The surface this binder covers is a patch of loops and helix ends on TsaE, a tRNA threonylcarbamoyladenosine biosynthesis protein from an unclassified member of the Flavobacteriaceae. The binder is a helical miniprotein of 68 residues.

Target sequence: MIYFCTMVLEYTLEEIDRVAEQLIDSFTHSIVAMSGQMGSGKTTLVQAIVSQLGSDETVSSPTFGLVHEYNIPNGKLIHMDLYRLEQQSELEQLGFDDYISTGNLCLIEWPELAAKHIQGGCHHLNIEWVNDHKRKLNFK

Starting binder sequence: MSELERAWAAAEGNLERRVAIVKAHREELIKQMGKEPRAAKIYRIMTLARLESLTEEERERRAREGNQ

Predicted starting complex, target first:
């Protein structure tokens, strides 16, 4: 028997640390596949998650660098942005499987190209822009 | 070393048992709600993910090499 936890909520920037705590407390997989429009606040939420896990490092979008690694007390958090990748061969050249196979926490933006690599073993986190002050997430 | 790691290591060479170990611990992790310190829970998640990966790699290797 497998239990699924689903979380749907709206939040503001002032609430983002509390939301990050709620997300972390709901983790059962090390991989989180993050979706949402450009500018929906994915990287801002990653910053809150990284901070709540005990890292002092400043998070920036990895879009041009593809992968950023952050030290946390129990290992590493890997933040990836696959937006620029178009083919499986590019994913292989990145060493994607090496990143996900070591048990690190992985937050992956634009995860569609990697879907088969993470099938059945990840959370899905969708972030929608609601207005200038508010976002809505769906986490499962 | 955690109970999960000890059990998995003791099952060296027994893929079926290693598969059963990680499956059982995955199920237990999902059932447990919120009694551990956050750091301990994150450590369990990361450890389980690593052992699941190693177990799957062995399964794939045997499938590629073996026809038993």
């Amino acid at each position: 028997m497998i239990y699924f936890c689903t979380m749907v909520l709206e939040y503001t920037l002032e609430e983002i640390d509390r939301v990050a705590e709620q997300l972390i407390d709901s983790f059962t997989h090390s991989i989180v596949a993050m979706s949402g429009q450009m500018g929906s606040g994915k990287t801002t939420l990653v910053q809150a998650i990284v901070s709540q896990l005990g890292s002092d490092e400043t998070v920036s979008s990895p879009t041009f660098g593809l992968v950023h690694e952050y030290n946390i007390p129990n290992g590493k958090l890997i933040h990836m942005d696959l937006y620029r990748l178009e083919q499986q061969s590019e994913l292989e050249q990145l060493g994607f499987d090496d990143y996900i196979s070591t048990g690190n926490l992985c937050l992956i933006e634009w995860p569609e190209l990697a879907a088969k690599h993470i099938q059945g073993g990840c959370h899905h986190l969708n972030i929608e822009w609601v207005n200038d002050h508010k976002r809505k997430l769906n986490f499962k | 070393m955690s109970e999960l790691e000890r059990a998995w290591a003791a099952a060296e060479g027994n893929l079926e048992r290693r598969v059963a170990i990680v499956k059982a611990h995955r199920e237990e992790l999902i059932k447990q709600m919120g009694k551990e310190p956050r750091a301990a829970k994150i450590y369990r998640i990361m450890t389980l993910a690593r052992l699941e990966s190693l177990t799957e790699e062995e399964r794939e290797r045997r499938a590629r090499e073996g026809n038993q």

On the target, the patch runs from the helix carrying Glu21, Ile24 and Asp25 into the loop from Phe27 to Ser30, and takes in Leu53, the loop around Asn74 and the stretch from Ser101 to Leu105. The binder's third helix lies across it, while the second helix meets target Thr28. All structures and changes in binding here are computed, and none has been checked by measurement. Each design is compared with the baseline, the best design so far, which at first is the starting sequence. Mutations are always in the binder.

Does changing Met46 to Glu reduce binding to the target?

Result: Yes, it is predicted to reduce it greatly. Met46, in the third helix, nestles against target Asn74, Gly75, Gly103, Asn104 and Leu105. Glu keeps only Gly103 and Asn104. Binder Ile42 also loses target Ile24, and binder Tyr43 loses target Asn74, although binder Arg38 gains a hydrogen bond to the backbone of target Gln52. A shorter, charged side chain probably suits this enclosed spot poorly.

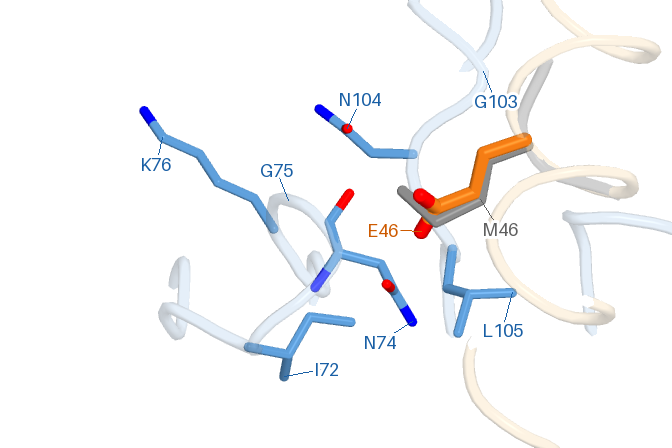
Met46 to Glu near target Asn74, Gly103 and Leu105, with the old side chain gray, the new one orange and target residues blue. Each close-up shows one of several predicted models, with close polar atoms joined by dashes; a bond that most other predictions lack is treated as absent in the text.

Is the combination of Arg26 to Lys, Ala39 to Val and Tyr43 to Phe harmful or helpful?

Result: Very harmful, apparently, with no dependable complex predicted. In the baseline, Arg26 in the second helix hydrogen bonds to the backbone of target Thr28. In the third helix, the backbone of Ala39 bonds to target Asn74, and Tyr43 rests against the same residue. The mutations remove a guanidinium group, add branching and delete a hydroxyl, and their effects cannot be separated.

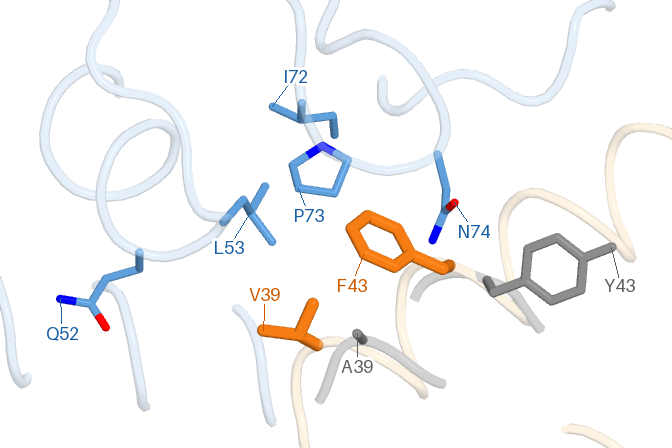
Tyr43 to Phe and Ala39 to Val, with target Ile72, Pro73 and Asn74.

Is this binder improved by changing Glu27 to Ser?

Result: It appears not; predicted binding worsens sharply, and the binder's position becomes uncertain. Glu27, in the second helix, has no lasting contact with the target, so contacts do not explain this. Ser favors helices less than Glu does, which might matter next to binder Arg26.

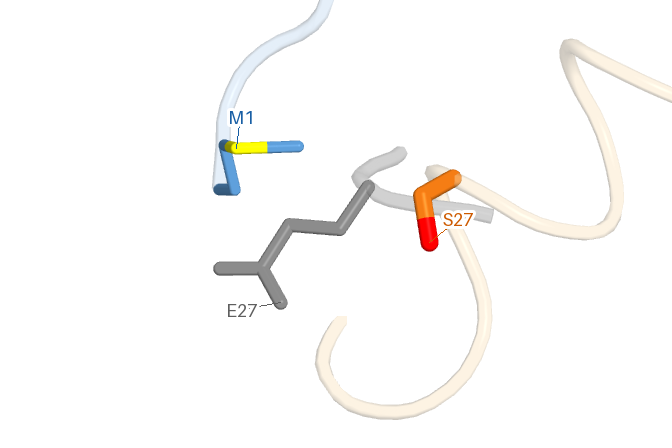
Glu27 to Ser, with target Met1.

How would you characterise the impact of Arg26 to His, Glu27 to Tyr and Ile30 to Asn on the bound state?

Result: The modelled bound state is strongly destabilised, leaving no reliable arrangement. All of these lie in the second helix, where Arg26 bonds to target Thr28 and Ile30 leans against it. His has less reach than Arg, and Asn is polar where Ile is greasy. Either could weaken that grip, and the replacement of Glu27 may contribute too.

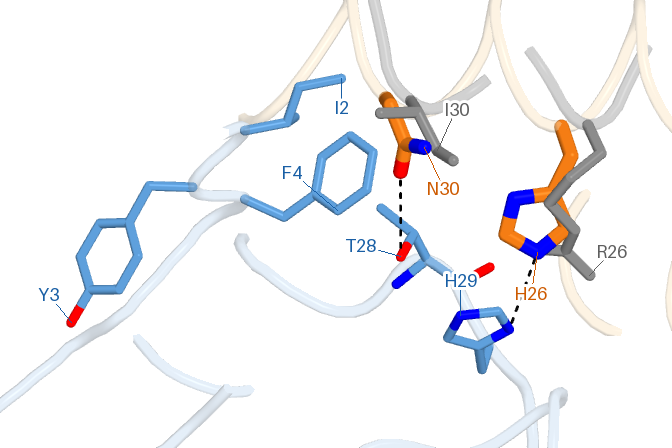
Arg26 to His and Ile30 to Asn, with target Tyr3, Thr28 and His29.

Does changing Tyr43 to Val reduce binding to the target?

Result: Yes, the predicted loss is large, and no convincing complex forms. Tyr43 lies against target Asn74, an amide on a loop. Val has neither the ring's broad surface nor a polar group, so it plausibly has little to offer that partner.

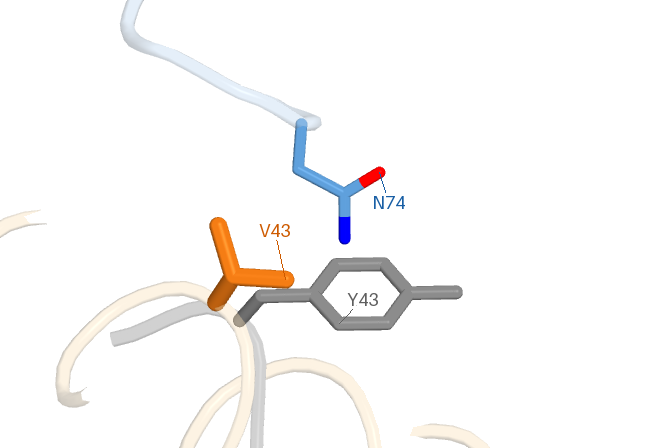
Tyr43 to Val, with target Asn74.

Is the combination of Arg26 to Ala, Lys41 to Leu and Ser53 to Val harmful or helpful?

Result: Very harmful, apparently, as the prediction finds no firm placement. Arg26 and Lys41 hydrogen bond to the backbone of target Thr28 and Asp25 respectively, and neither Ala nor Leu has a side chain that can do so. Ser53, far along the third helix, touches target Ser101. The missing donors are a likely cause, though no mutation is isolated here.

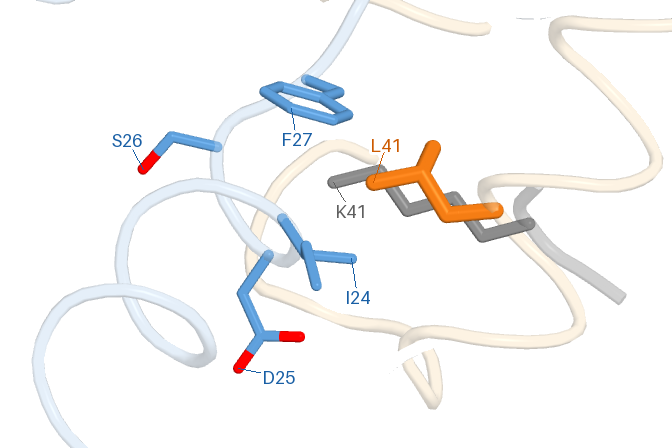
Lys41 to Leu, laid onto the baseline's pose, with target Ile24, Asp25, Ser26 and Phe27.

Is this binder improved by changing Lys41 to Arg?

Result: It appears not; binding is predicted to be much worse, without a trustworthy bound structure. Lys41 reaches the backbone of target Asp25 at the end of a helix. Arg keeps the positive charge and can still donate hydrogen bonds, so its longer reach and broader tip may be the difficulty.

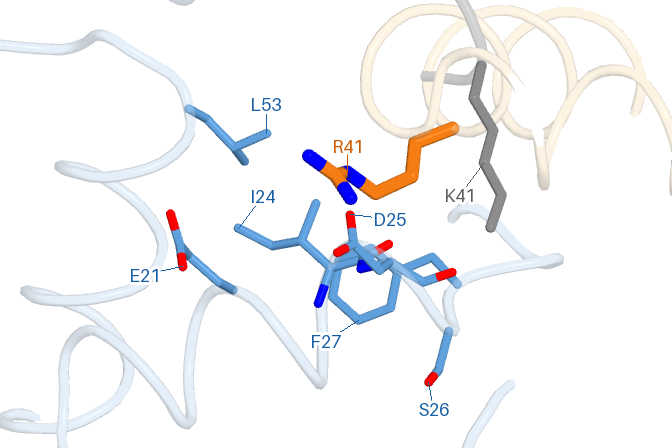
Lys41 to Arg, laid onto the baseline's pose, with target Glu21, Asp25 and Phe27.

How would you characterise the impact of Arg50 to Glu on the bound state?

Result: The bound state is predicted to be greatly destabilised. Arg50, in the third helix, rests on target Thr102, and Glu does the same, so the contacts leave the loss unexplained. One possibility is that a positive charge better suits the backbone carbonyls exposed where this target helix ends.

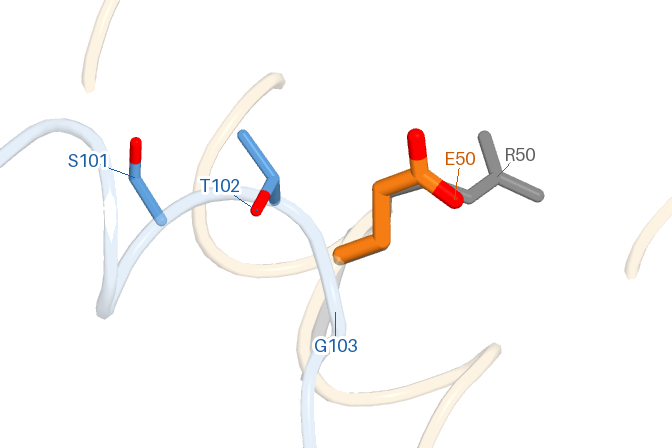
Arg50 to Glu, with target Ser101, Thr102 and Gly103.

Does the combination of Lys41 to Gln, Ile42 to Val and Tyr43 to Thr reduce binding to the target?

Result: No, it is predicted to increase it, and this design becomes the baseline. Gln41 preserves the hydrogen bond to the backbone of target Asp25. Val42 keeps target Leu53 and exchanges target Ile24 for Asn74. Thr43 hydrogen bonds to target Asn74, which Tyr merely lay against, while binder Met46 lets go of target Gly103.

Thr is shaped much like the Val tried at position 43, but carries a hydroxyl, which makes the new bond an attractive explanation. The mutations arrive together, however, so the credit belongs to the set, and all are carried forward.

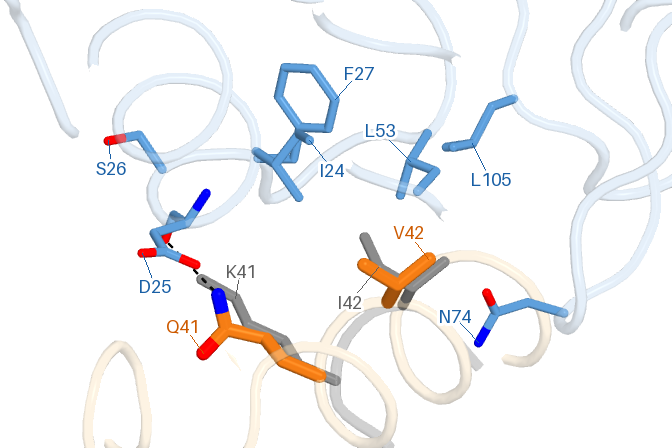
Ile42 to Val and Lys41 to Gln, with target Ile24, Asp25, Leu53 and Asn74.

Is the combination of Leu29 to His, Ala39 to Lys and Gln41 to Glu harmful or helpful?

Result: Very harmful, apparently; the modelled binder has no settled place on the target. Leu29, in the second helix, sits against target Thr28, and the backbone of Ala39 bonds to target Asn74. Both become more polar. Glu41 lacks the amide donor that Gln offers the backbone of target Asp25, and would bring a negative charge near that acidic residue. Any of these could be responsible.

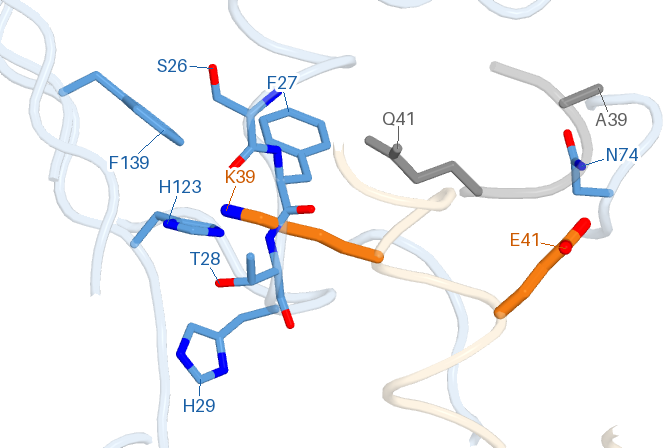
Ala39 to Lys and Gln41 to Glu, laid onto the baseline's pose, with target Ser26, Phe27 and Asn74.

Is this binder improved by Thr43 to Val, Ile45 to Thr and Arg50 to Val?

Result: It appears not; predicted binding falls steeply, and no credible complex emerges. Val43 cannot make the side-chain hydrogen bond to target Asn74. Thr45 is smaller and more polar than the Ile that covers the target loop from Phe27 to Ser30, and Val50 has far less reach toward target Thr102. Each is a plausible cost, but their shares are unknown.

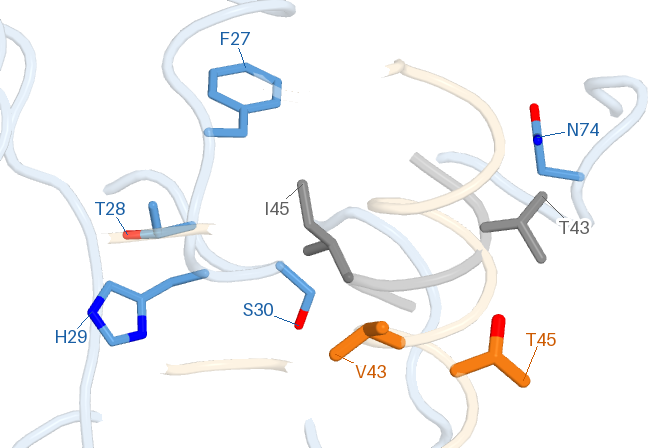
Ile45 to Thr and Thr43 to Val, laid onto the baseline's pose, with target Phe27, Thr28, His29 and Asn74.

How would you characterise the impact of Ile45 to Leu on the bound state?

Result: The bound state is predicted to be stabilised, and Leu45 joins the baseline. It keeps target Phe27, Thr28 and His29 while giving up Ser30. In the second helix, packing against target Thr28 passes from binder Leu29 to Ile30. Leu is as large and as hydrophobic as Ile, but branches farther from the backbone and favors helices more, so the gain probably comes from fit or a steadier helix.

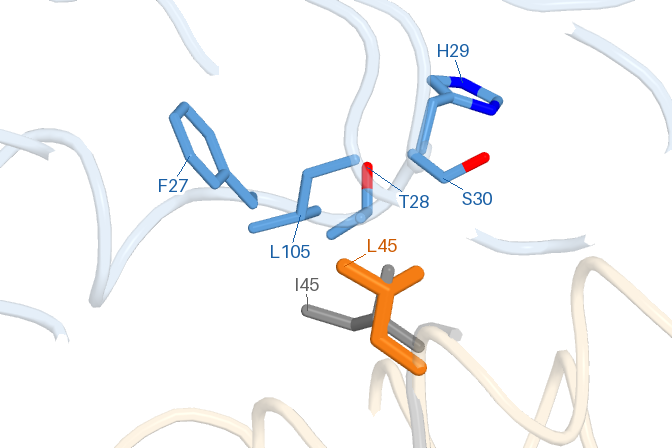
Ile45 to Leu, with target Phe27, Thr28, His29 and Ser30.

Does the combination of Ile30 to Met, Val42 to Gln and Ala49 to Leu reduce binding to the target?

Result: Yes, heavily in the prediction, which gives no secure binding position. Ile30 touches target Thr28, Val42 fits against target Leu53 and Asn74, and Ala49, in the third helix, only grazes target Ser30 and Gly103. Gln42 would put a polar group into a partly hydrophobic spot, and Leu49 may crowd the interface, though neither is tested alone.

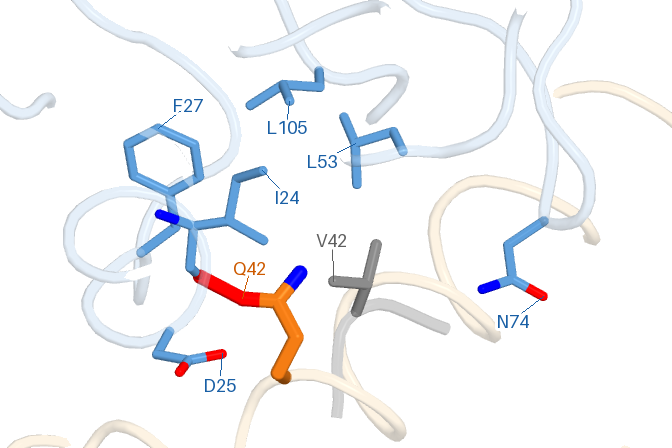
Val42 to Gln, with target Ile24, Leu53, Asn74 and Leu105.

Is changing Arg50 to Phe harmful or helpful?

Result: Very harmful, apparently, and the computed complex is no longer reliable. A rigid ring replaces the flexible, charged side chain lying on target Thr102. With Glu also faring badly here, it seems that neither bulk nor polarity alone replaces what Arg supplies.

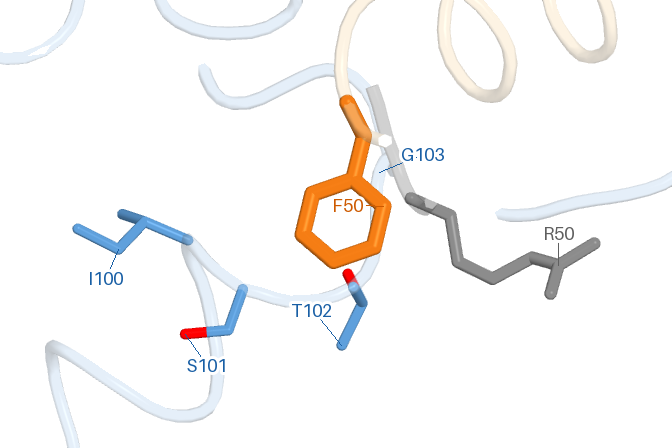
Arg50 to Phe, with target Ser101, Thr102 and Gly103.

Is this binder improved by changing Arg26 to Leu?

Result: It appears not; expected binding is far poorer, with no well-defined complex. Leu cannot make the side-chain hydrogen bond from Arg26 to the backbone of target Thr28. This design isolates the position and suggests that the long donor matters, in keeping with the combinations containing Lys, His or Ala here.

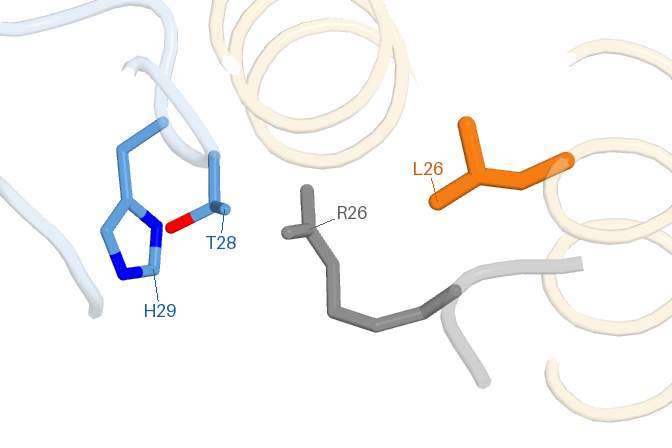
Arg26 to Leu, laid onto the baseline's pose, with target Thr28 and His29.

How would you characterise the impact of Arg17 to Glu, Leu45 to Ile and Ser53 to Val on the bound state?

Result: The modelled bound state is strongly destabilised. Position 17, in the second helix, has no stable target contact before or after. Ile45 regains target Ser30, and Val53 still touches target Ser101. Binder Leu29 takes over from Ile30 against target Thr28, and binder Met46 exchanges target Ile72 for Gly103. These small shifts hardly explain so large a loss. Undoing Leu45 probably contributes, and the charge reversal or the branched Val may disturb the binder's own helices.

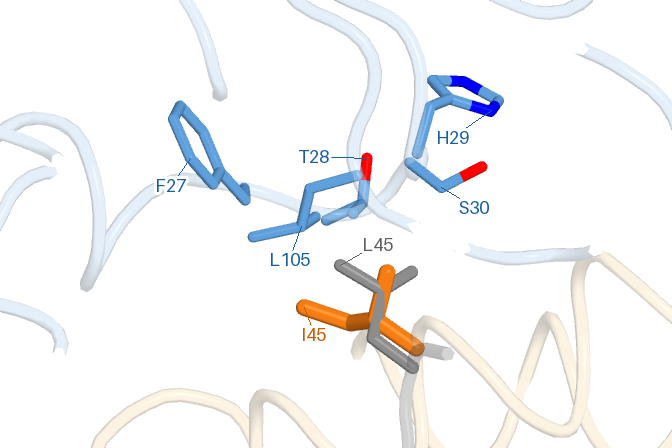
Leu45 to Ile, with target Phe27, Thr28, His29, Ser30 and Leu105.

Does the combination of Ile30 to Met, Leu45 to Ile and Ser53 to Ala reduce binding to the target?

Result: Yes, it is predicted to reduce it, though more moderately. Met30 still meets target Thr28, Ile45 covers target Phe27, Thr28 and His29, and Ala53 stays against target Ser101. Binder Met46 loses target Gly75. The outcome fits the preference for Leu at position 45, but the other mutations may share the cost.

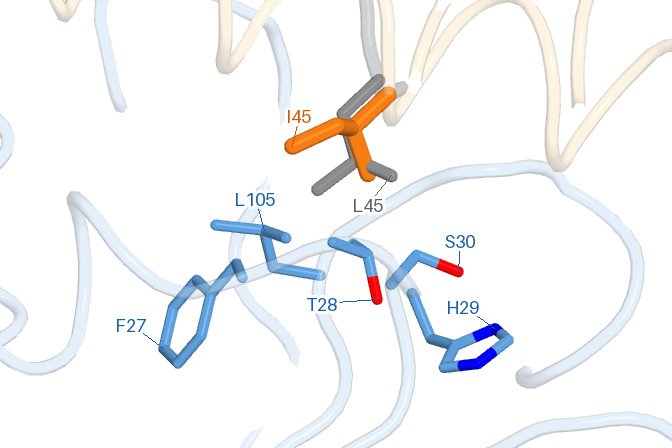
Leu45 to Ile beside the target loop from Phe27 to Ser30, with target Leu105.

The best design overall carries Lys41 to Gln, Ile42 to Val, Tyr43 to Thr and Ile45 to Leu. It is predicted to bind far better than the starting design, with a confidently modelled interface.

Final binder sequence: MSELERAWAAAEGNLERRVAIVKAHREELIKQMGKEPRAAQVTRLMTLARLESLTEEERERRAREGNQ

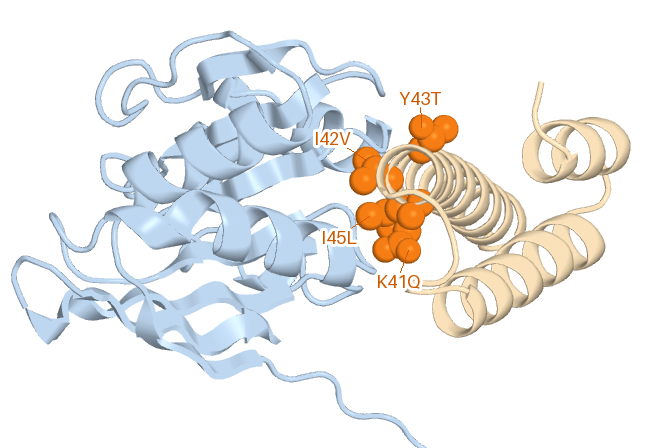
The whole final complex, with the target pale blue, the binder pale orange and the side chains that differ from the start as orange spheres.

Against this target, the predictions favor a helix with a hydrophobic centre of modest side chains: Val42 against target Leu53 and Asn74, Leu45 on the target's Phe27 loop, and Met46 between target Ile72, Asn74, Gly75, Asn104 and Leu105. Around that centre they favor well-placed hydrogen bonds, from binder Arg26 and Gln41 to the backbone of target Thr28 and Asp25, and from Thr43 and the backbone of Ala39 to target Asn74. The support for Gln41, Val42 and Thr43 applies to them as a group.

At the edges, the favored design keeps Arg50 on target Thr102, Ser53 by target Ser101, and Ile30 and Met33 against target Thr28. Binder Arg38, never varied, forms salt bridges with target Glu21 and Asp25. The predictions argue against Glu at binder position 46, Glu or Phe at 50, Leu at 26, Arg at 41 and Val at 43, and prefer Leu to Ile at 45. They also caution against assuming that a residue without steady target contact, such as binder Glu27, is free to change.